Researcher: The target is a WG repeat-containing protein from Chryseolinea serpens, possibly just one domain: MHPEDQNRFRIVDGDRIGFINTFGEVVIAPVFRNANTFSEGLCAARKNGLFGFIDVQGNFVIPPQFDFATQFNEGFAIAFKNGKSFYIDRNGNSPFHNPFQTIRAFQNGRAYVTTYSEKMGVINIKGELLIDTVFSQIDKMIDHRAIVRACRMIPV

The starting design is a 67-residue minibinder: MKEIKFNNVKLISAKRKKDKDGDEYIVVEYIDENKKKKKYKMYKDLEKKDFEFFLEYLKDLGVFKEE

Backbone model:
Amino acid sequence: MHPEDQNRFRIVDGDRIGFINTFGEVVIAPVFRNANTFSEGLCAARKNGLFGFIDVQGNFVIPPQFDFATQFNEGFAIAFKNGKSFYIDRNGNSPFHNPFQTIRAFQNGRAYVTTYSEKMGVINIKGELLIDTVFSQIDKMIDHRAIVRACRMIPV
Amino acid sequence: MKEIKFNNVKLISAKRKKDKDGDEYIVVEYIDENKKKKKYKMYKDLEKKDFEFFLEYLKDLGVFKEE
């Protein structure tokens, strides 16, 4: 037993997913039909048809409640519920007023967003706009590479 | 098309596509709670680990179509 080892690696046994540590010991038995990889100490896992987040011991710390959820990146994950997407923090709370139609994962302290009028902008980890949502639908339709380049070139 | 429910939304389809620059994305069409058709896109480059997990999940749900 290596209880100090907090590393978790996804394994598949039949149609179920569990997790081993660095020493190859099964720490979380293969009981999940759907489970992501661990990121920032949490992993999206499905129970009773809904996603929540488990800790490295396999205990739900955010109860199953989402239709889908992404990994945590820079303190936030994206959750989907009732046809809507929103950011959540590690407690499962939505920390931002979300006026946006679409949102994306945080990378390098920034995230790309669009409004319901299909204008694009960039926010920081406090939810503050760094680039106002003034780009038109035509700019968004050019491709996602323009968005990626803009996001990479903007100082945070 | 089989009707697949997703917590008060109705999934229509999910497809893996490439844009004109060769970048891969998954697009999911669904009908939201207000009976409006919506799309969600996830690009492989920006959301690498979530892309593979989302694809795996959509295939498990039976809504994924290769085109």
């Amino acid at each position: 037993m290596h209880p100090e080892d907090q590393n978790r690696f996804r394994i598949v046994d039949g149609d179920r997913i569990g997790f081993i540590n660095t020493f190859g010991e099964v720490v979380i038995a293969p009981v999940f039909r759907n489970a992501n990889t661990f990121s920032e100490g949490l992993c999206a896992a499905r129970k009773n048809g809904l996603f929540g987040f488990i800790d490295v011991q396999g205990n739900f710390v955010i109860p199953p409640q989402f239709d889908f959820a992404t990994q945590f990146n820079e303190g936030f994950a994206i959750a989907f519920k009732n046809g809507k997407s929103f950011y959540i923090d590690r407690n499962g709370n939505s920390p931002f007023h979300n006026p946006f139609q679409t949102i994306r994962a945080f990378q390098n302290g920034r995230a790309y967003v669009t409004t319901y009028s299909e204008k694009m902008g960039v926010i920081n980890i406090k939810g503050e706009l760094l680039i106002d949502t003034v780009f038109s639908q035509i700019d968004k339709m050019i491709d996602h590479r323009a968005i990626v380049r803009a996001c990479r070139m903007i100082p945070v | 098309m089989k009707e697949i429910k997703f917590n008060n939304v109705k999934l229509i389809s999910a497809k893996r596509k490439k844009d004109k620059d060769g970048d891969e994305y998954i697009v999911v069409e669904y009908i939201d709670e207000n009976k409006k058709k919506k799309k969600y896109k996830m690009y492989k480059d920006l959301e690498k680990k979530d892309f593979e997990f989302f694809l795996e999940y959509l295939k498990d749900l039976g809504v994924f179509k290769e085109e």

Where do they meet?

Modeller: The binder's helix lays Phe53 and Tyr57 against target Asn34, Phe51 and Phe68, while its Glu56 and Asp60 pair with target Arg10 and Arg33. Binder loops reach target Asp67, Asn82, Arg104 and Arg145. All structures and binding effects here are computed predictions, not experimental measurements.

Researcher: What do the binder edits Tyr43Leu, Phe54Tyr and Glu56Leu do?

Modeller: They bring a large predicted loss, with no reliable placement of the binder. Originally, Phe54 rests on target Phe68, Glu56 pairs with target Arg10, and Tyr43 grazes target Arg104. Removing the acid or adding a hydroxyl at the interface could be responsible.

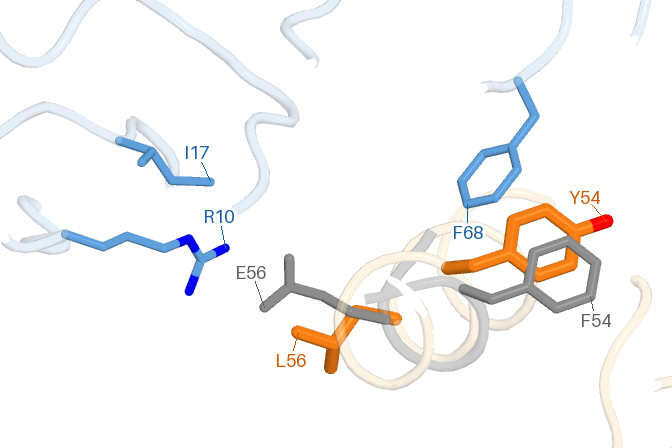
Phe54Tyr and Glu56Leu overlaid on the earlier pose, with old side chains gray, new ones orange, and target Arg10, Ile17 and Phe68 blue. These views use one predicted model apiece and draw its polar contacts as dashes; the description keeps to bonds found in a majority of the models.

Researcher: And Val9His with Asp50Leu?

Modeller: That design is predicted to bind far worse, and its position is uncertain. Val9 touches target Asn82, while Asp50 hydrogen-bonds to target Asn36 and the Gln71 backbone. Leucine's side chain cannot make those bonds, though the histidine may also contribute.

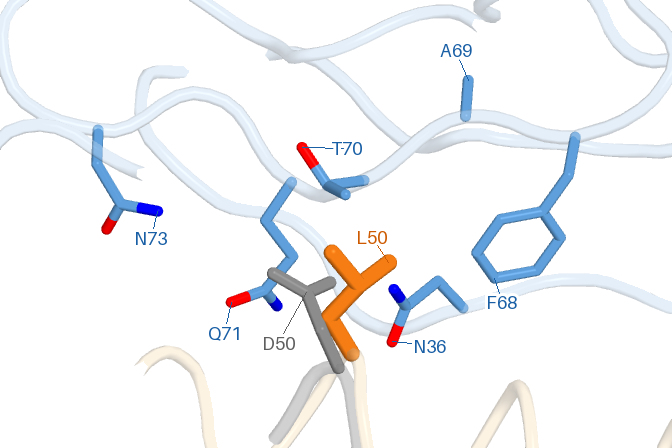
Asp50Leu overlaid on the earlier pose, near target Asn36, Thr70 and Gln71.

Researcher: What about Asp21Ala and Lys49Gln?

Modeller: The predicted effect is positive, making this the incumbent. Gln49 keeps lysine's contact with target Gln71, adds target Thr37 and hydrogen-bonds to target Asn36, so a neutral amide seems to suit this polar patch. Ala21 loosens the contact with target Arg145, while binder Tyr57 gains a hydrogen bond to target Arg46. Neither edit can be credited alone.

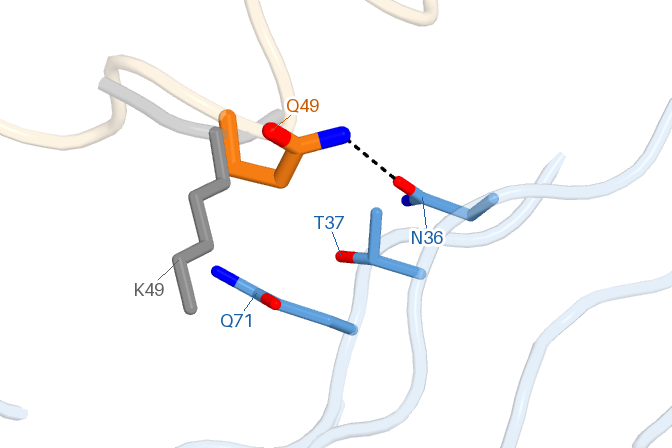
Lys49Gln beside target Asn36, Thr37 and Gln71.

Researcher: How do Glu33Thr, Asp50Glu and Phe54Leu fare on that background?

Modeller: The result is expected to be a much weaker binder, without a dependable pose. Glutamate's extra carbon may misalign the bonds Asp50 makes to target Asn36 and Gln71. The ring against target Phe68 also goes, whereas Glu33 has little contact to lose.

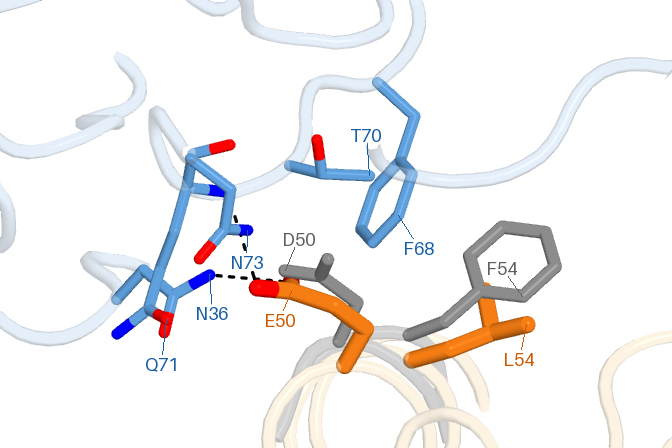
Asp50Glu and Phe54Leu with target Asn36, Phe68 and Gln71.

Researcher: Asp19Ser, Asp45Asn and Glu56Phe?

Modeller: A predicted loss. Phe56 gives up the salt bridge to target Arg10 and only brushes target Arg33 and Asn34. Asn45 loses the hydrogen bond to target His144, and binder Tyr57 its bond to target Arg46. These costs apparently outweigh removing Asp19's like charge near target Asp143.

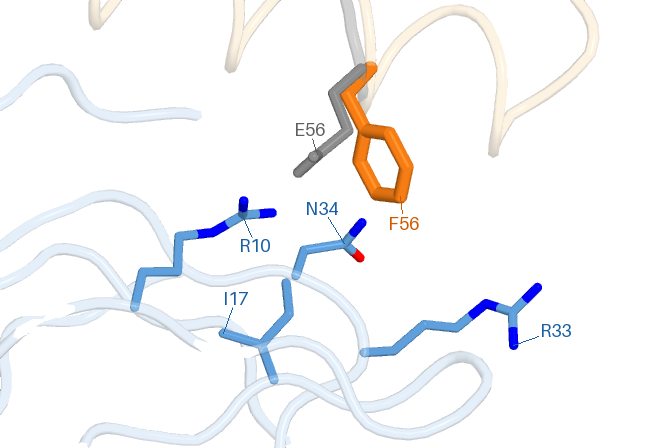
Glu56Phe with target Arg10, Arg33 and Asn34.

Researcher: What happens with Phe6Met and Tyr57Arg?

Modeller: They are predicted to destabilize the complex greatly, leaving its arrangement unresolved. Phe6 contacts target Asp67, and Tyr57 lies against target Asn34, Arg46, Phe51 and Phe68. Arginine removes that aromatic ring and could repel target Arg46.

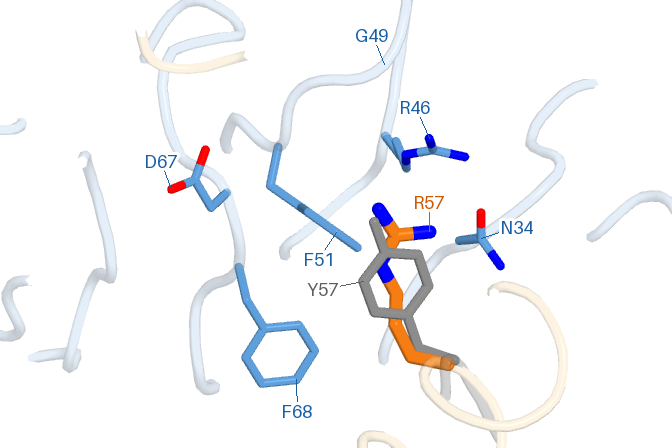
Tyr57Arg overlaid on the earlier pose, near target Arg46, Phe51 and Phe68.

Researcher: And Tyr43Ala, Phe53Asn and Tyr57Phe?

Modeller: The predicted effect is strongly negative, and no trustworthy pose emerges. Small, polar asparagine probably cannot replace Phe53 against target Phe51 and Phe68. The other edits remove the hydroxyl that likely bonds to target Arg46 and the ring touching target Arg104 and His144.

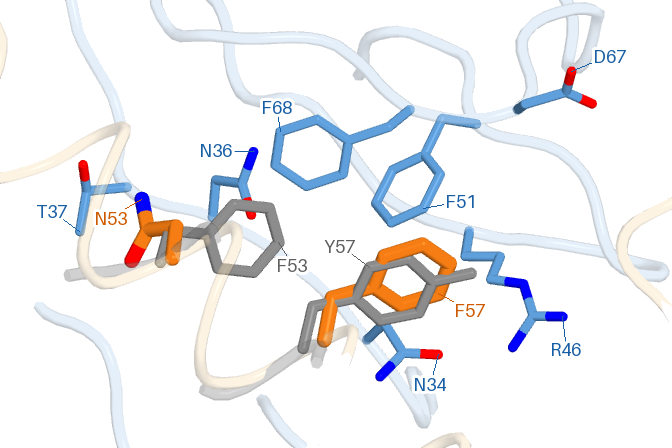
Tyr57Phe and Phe53Asn with target Arg46, Phe51 and Phe68.

Researcher: What about Phe6Leu with Phe54Leu?

Modeller: This design is predicted to bind better and becomes the incumbent. The leucines preserve contact with target Asp67 and Phe68 respectively, and binder Glu33 gains a salt bridge to target Lys84. The local contacts don't explain the gain, but neither ring appears necessary. The earlier loss involving Phe54Leu thus probably reflects its companion edits.

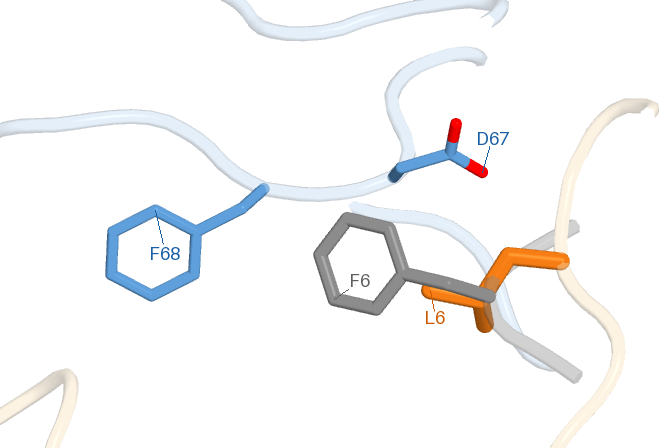
Phe6Leu beside target Asp67 and Phe68.

Researcher: Ala21Glu and Phe53Arg?

Modeller: The predicted loss is large, and the binder cannot be placed reliably. Phe53 spans target Asn34, Ala35, Asn36, Phe51 and Phe68, where burying a charge is probably costly. Ala21, which contacts target Arg145 in the incumbent, may matter too.

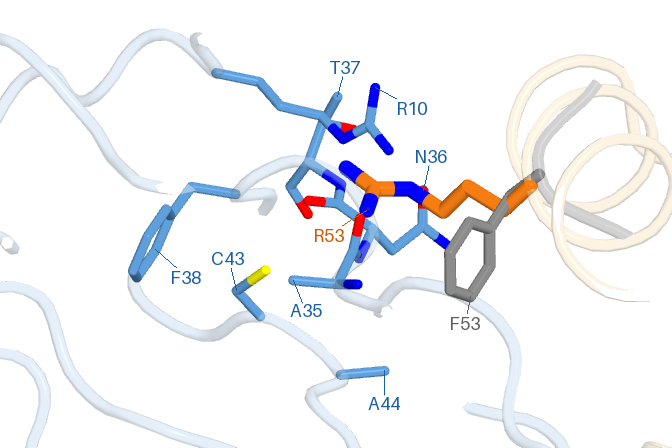
Phe53Arg overlaid on the earlier pose, near target Arg10, Ala35 and Asn36.

Researcher: How do Tyr43Arg and Asp45Pro compare?

Modeller: That design is predicted to bind much worse. Both positions leave target His144 for Asp143, sacrificing Asp45's hydrogen bond, and the proline also meets target Ile147. The binder shifts, costing Leu6 its contact with target Asp67 and Asn7 hydrogen bonds to target Gln65 and Asp67. New contacts elsewhere apparently don't compensate.

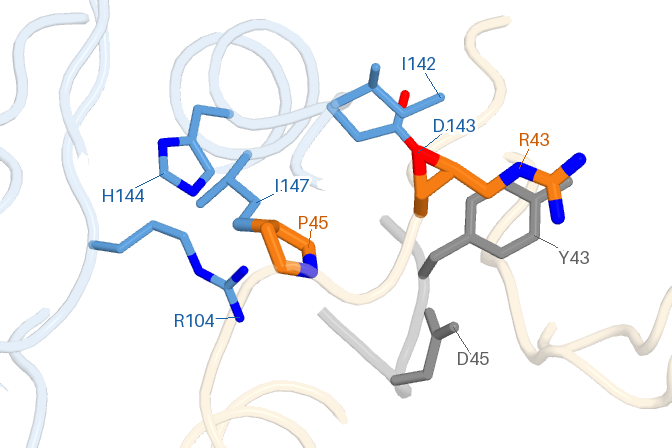
Asp45Pro and Tyr43Arg near target Asp143, His144 and Ile147, with the old binder overlaid on the new pose.

Researcher: And Gln49Met with Glu56Leu?

Modeller: The predicted effect is negative. Met49 still touches target Thr37 but loses the hydrogen bond to target Asn36, and Leu56 cannot pair with target Arg10. Binder Asn7 also loses hydrogen bonds. Hydrophobic side chains seem poorly matched to these polar partners.

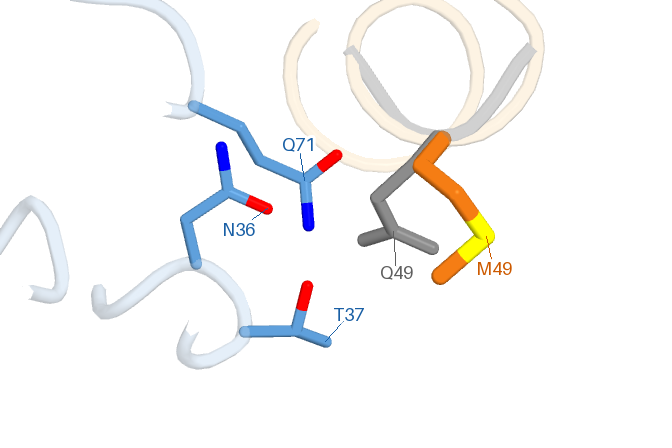
Gln49Met beside target Asn36, Thr37 and Gln71.

Researcher: What do Met42Tyr, Lys44Phe and Glu47Leu do?

Modeller: They are predicted to destabilize the complex substantially. Positions 42 and 44 have little target contact beforehand, and neither new ring finds a steady partner. Leu47 stays against target Ala105 but loses glutamate's hydrogen bond to its backbone. The pose moves, and binder Asn7 and Ala21 shed hydrogen bonds too.

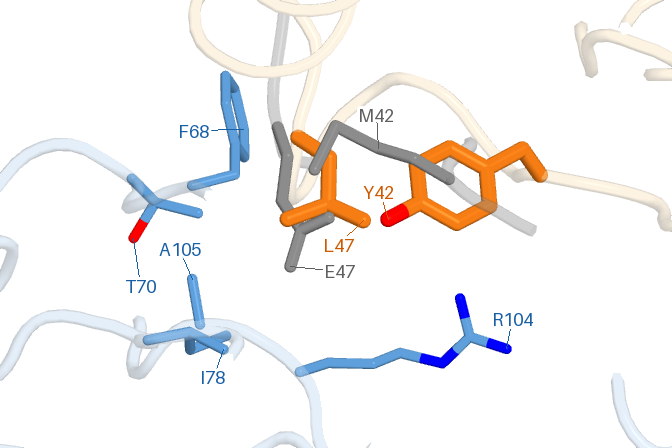
Glu47Leu and Met42Tyr with target Phe68, Thr70 and Ala105.

Researcher: Leu54Ile and Tyr57Asp?

Modeller: This is expected to be a far weaker binder, with no clear pose. Aspartate might complement target Arg46, but cannot cover target Phe51 and Phe68 as tyrosine does. Isoleucine's branching near the backbone could also disturb Leu54's contact with that same Phe68.

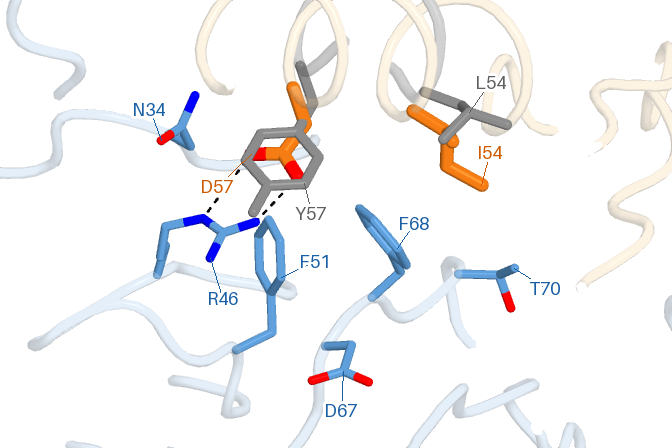
Tyr57Asp and Leu54Ile with target Arg46, Phe51 and Phe68.

Researcher: How about Ala21Trp, Asp50Thr and Glu56Asp?

Modeller: They give a large predicted loss and an uncertain placement. Threonine may not reach Asp50's partners, target Asn36 and Gln71, and the shorter acid may fall short of target Arg10. Tryptophan also adds bulk where alanine meets target Arg145.

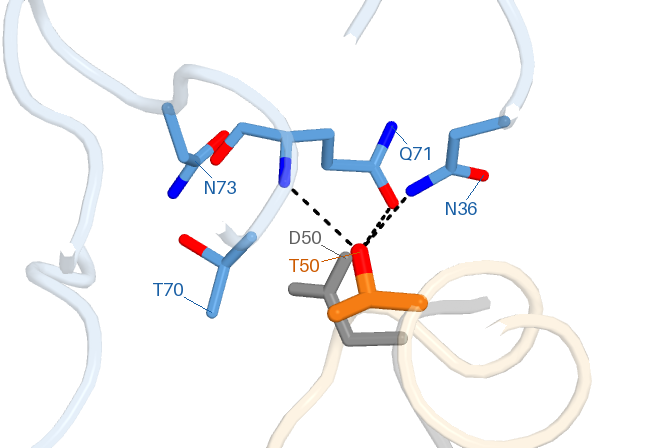
Asp50Thr with target Asn36, Thr70 and Gln71.

Researcher: And Glu33Met, Asp45Glu and Phe53Arg?

Modeller: Binding is predicted to be much worse, with the pose undetermined. Arginine again replaces the ring against target Phe51 and Phe68, strengthening suspicion of that edit. However, methionine also forfeits the salt bridge to target Lys84, and glutamate may disturb the bond to target His144.

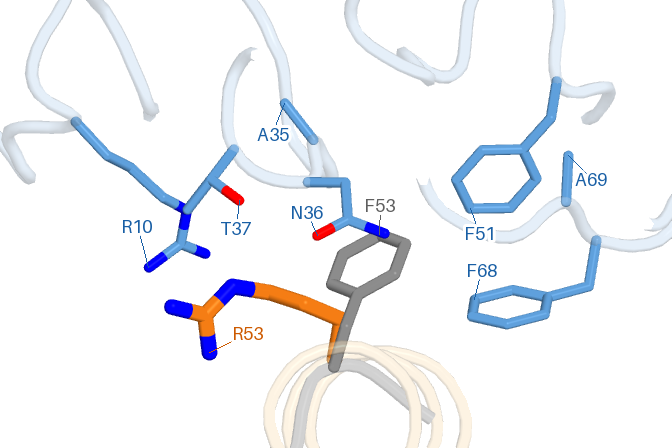
Phe53Arg with target Asn36, Phe51 and Phe68.

Researcher: What happens with Gln49Ser and Phe53Tyr?

Modeller: The predicted effect is strongly negative, without a credible docking position. Serine may be too short for glutamine's bond to target Asn36, and the site around Phe53 may not accommodate even an added hydroxyl. This design cannot separate the two.

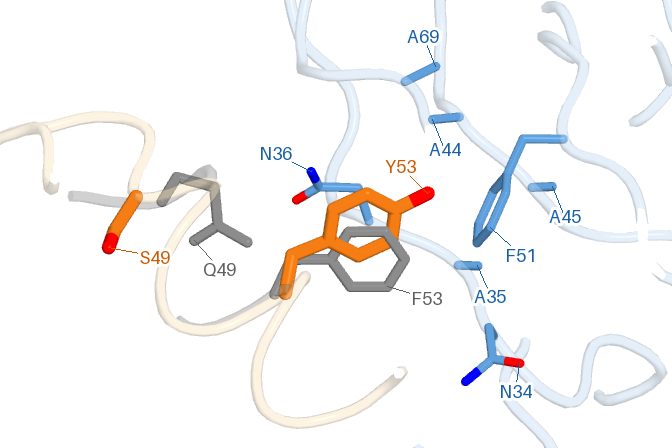
Phe53Tyr and Gln49Ser with target Ala35, Asn36 and Phe51.

Researcher: Leu46Phe, Glu56Leu and Tyr57Asp?

Modeller: These are predicted to destabilize the complex severely, leaving the new contacts unknown. They remove the acid facing target Arg10 and the ring against target Phe51 and Phe68, both plausible costs. They also enlarge position 46, which touches target His144 and Val148.

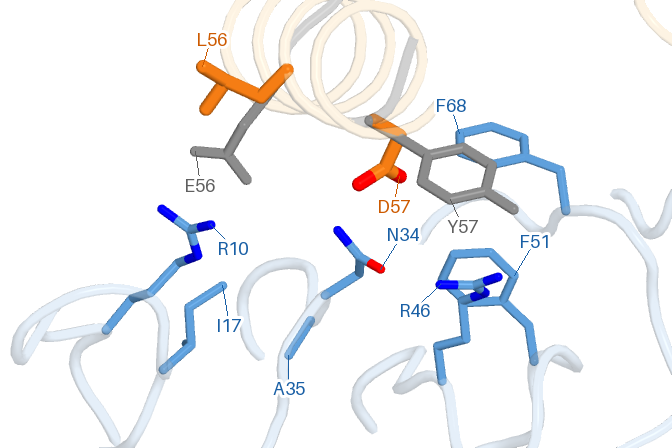
Tyr57Asp and Glu56Leu overlaid on the earlier pose, near target Arg10, Arg46 and Phe51.

Researcher: What about Val9Ile, Lys41Phe and Asp50Asn?

Modeller: They bring a large predicted gain and a new incumbent. Ile9 keeps target Asn82 and also reaches target Asp67. Phe41 settles against target Phe80, whereas lysine has no steady partner. Asn50 retains the hydrogen bonds to target Asn36 and the Gln71 backbone, suggesting that geometry matters more than charge there.

The binder shifts, bringing Asn7 against target Leu50 and Asn8 against target Asn82, while Ala21 and Tyr30 lose hydrogen bonds and Glu33 its salt bridge. Added packing plausibly drives the gain, though no edit is isolated.

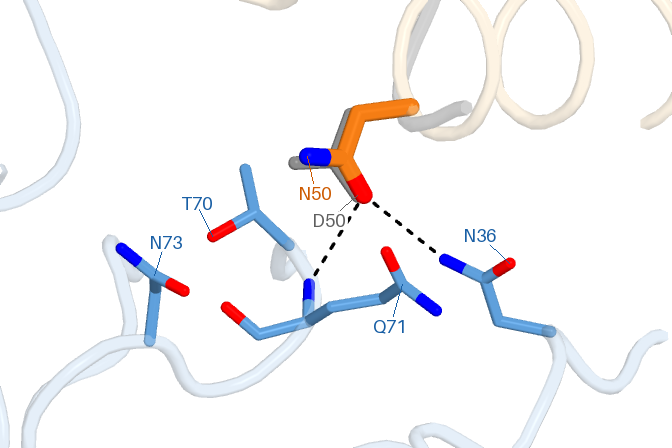
Asp50Asn with target Asn36, Thr70 and Gln71.

Researcher: Which design is best overall?

Modeller: That one, which is predicted to bind far better than the start, with a confidently modelled interface. It carries Phe6Leu, Val9Ile, Asp21Ala, Lys41Phe, Lys49Gln, Asp50Asn and Phe54Leu: MKEIKLNNIKLISAKRKKDKAGDEYIVVEYIDENKKKKKYFMYKDLEKQNFEFLLEYLKDLGVFKEE

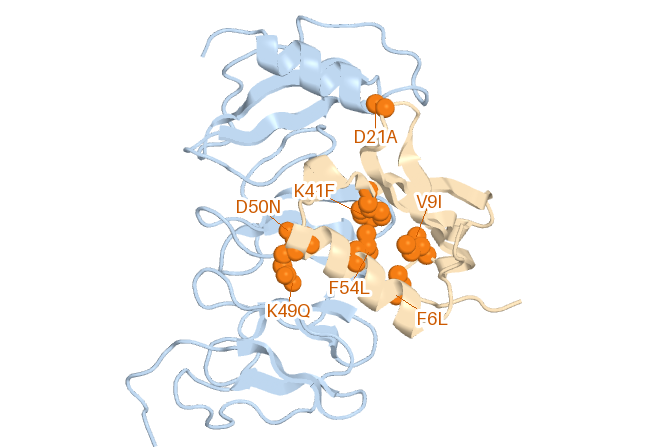
The final complex, with the target pale blue, the binder pale orange and side chains differing from the start as orange spheres.

Researcher: What does this target want from a binder?

Modeller: The predictions favor a helix presenting Phe53 and Tyr57 to target Phe51 and Phe68, with leucine sufficient at 54. Around that core they favor matched polar groups: Gln49 and either asparagine or aspartate at 50 for target Asn36 and Gln71, and Glu56 for target Arg10. Binder Asp60 pairs with target Arg33 but is never varied. Further out, the best design sets Leu6 and Ile9 against target Asp67 and Phe41 against target Phe80, while Asn7 and Asn8 supply hydrogen bonds.

The predictions disfavor designs with polar or charged replacements at 53, a charge at 57, leucine, glutamate or threonine at 50, or hydrophobic residues displacing polar bonds at 47, 49 and 56. Since every design combines edits, these preferences remain inferences.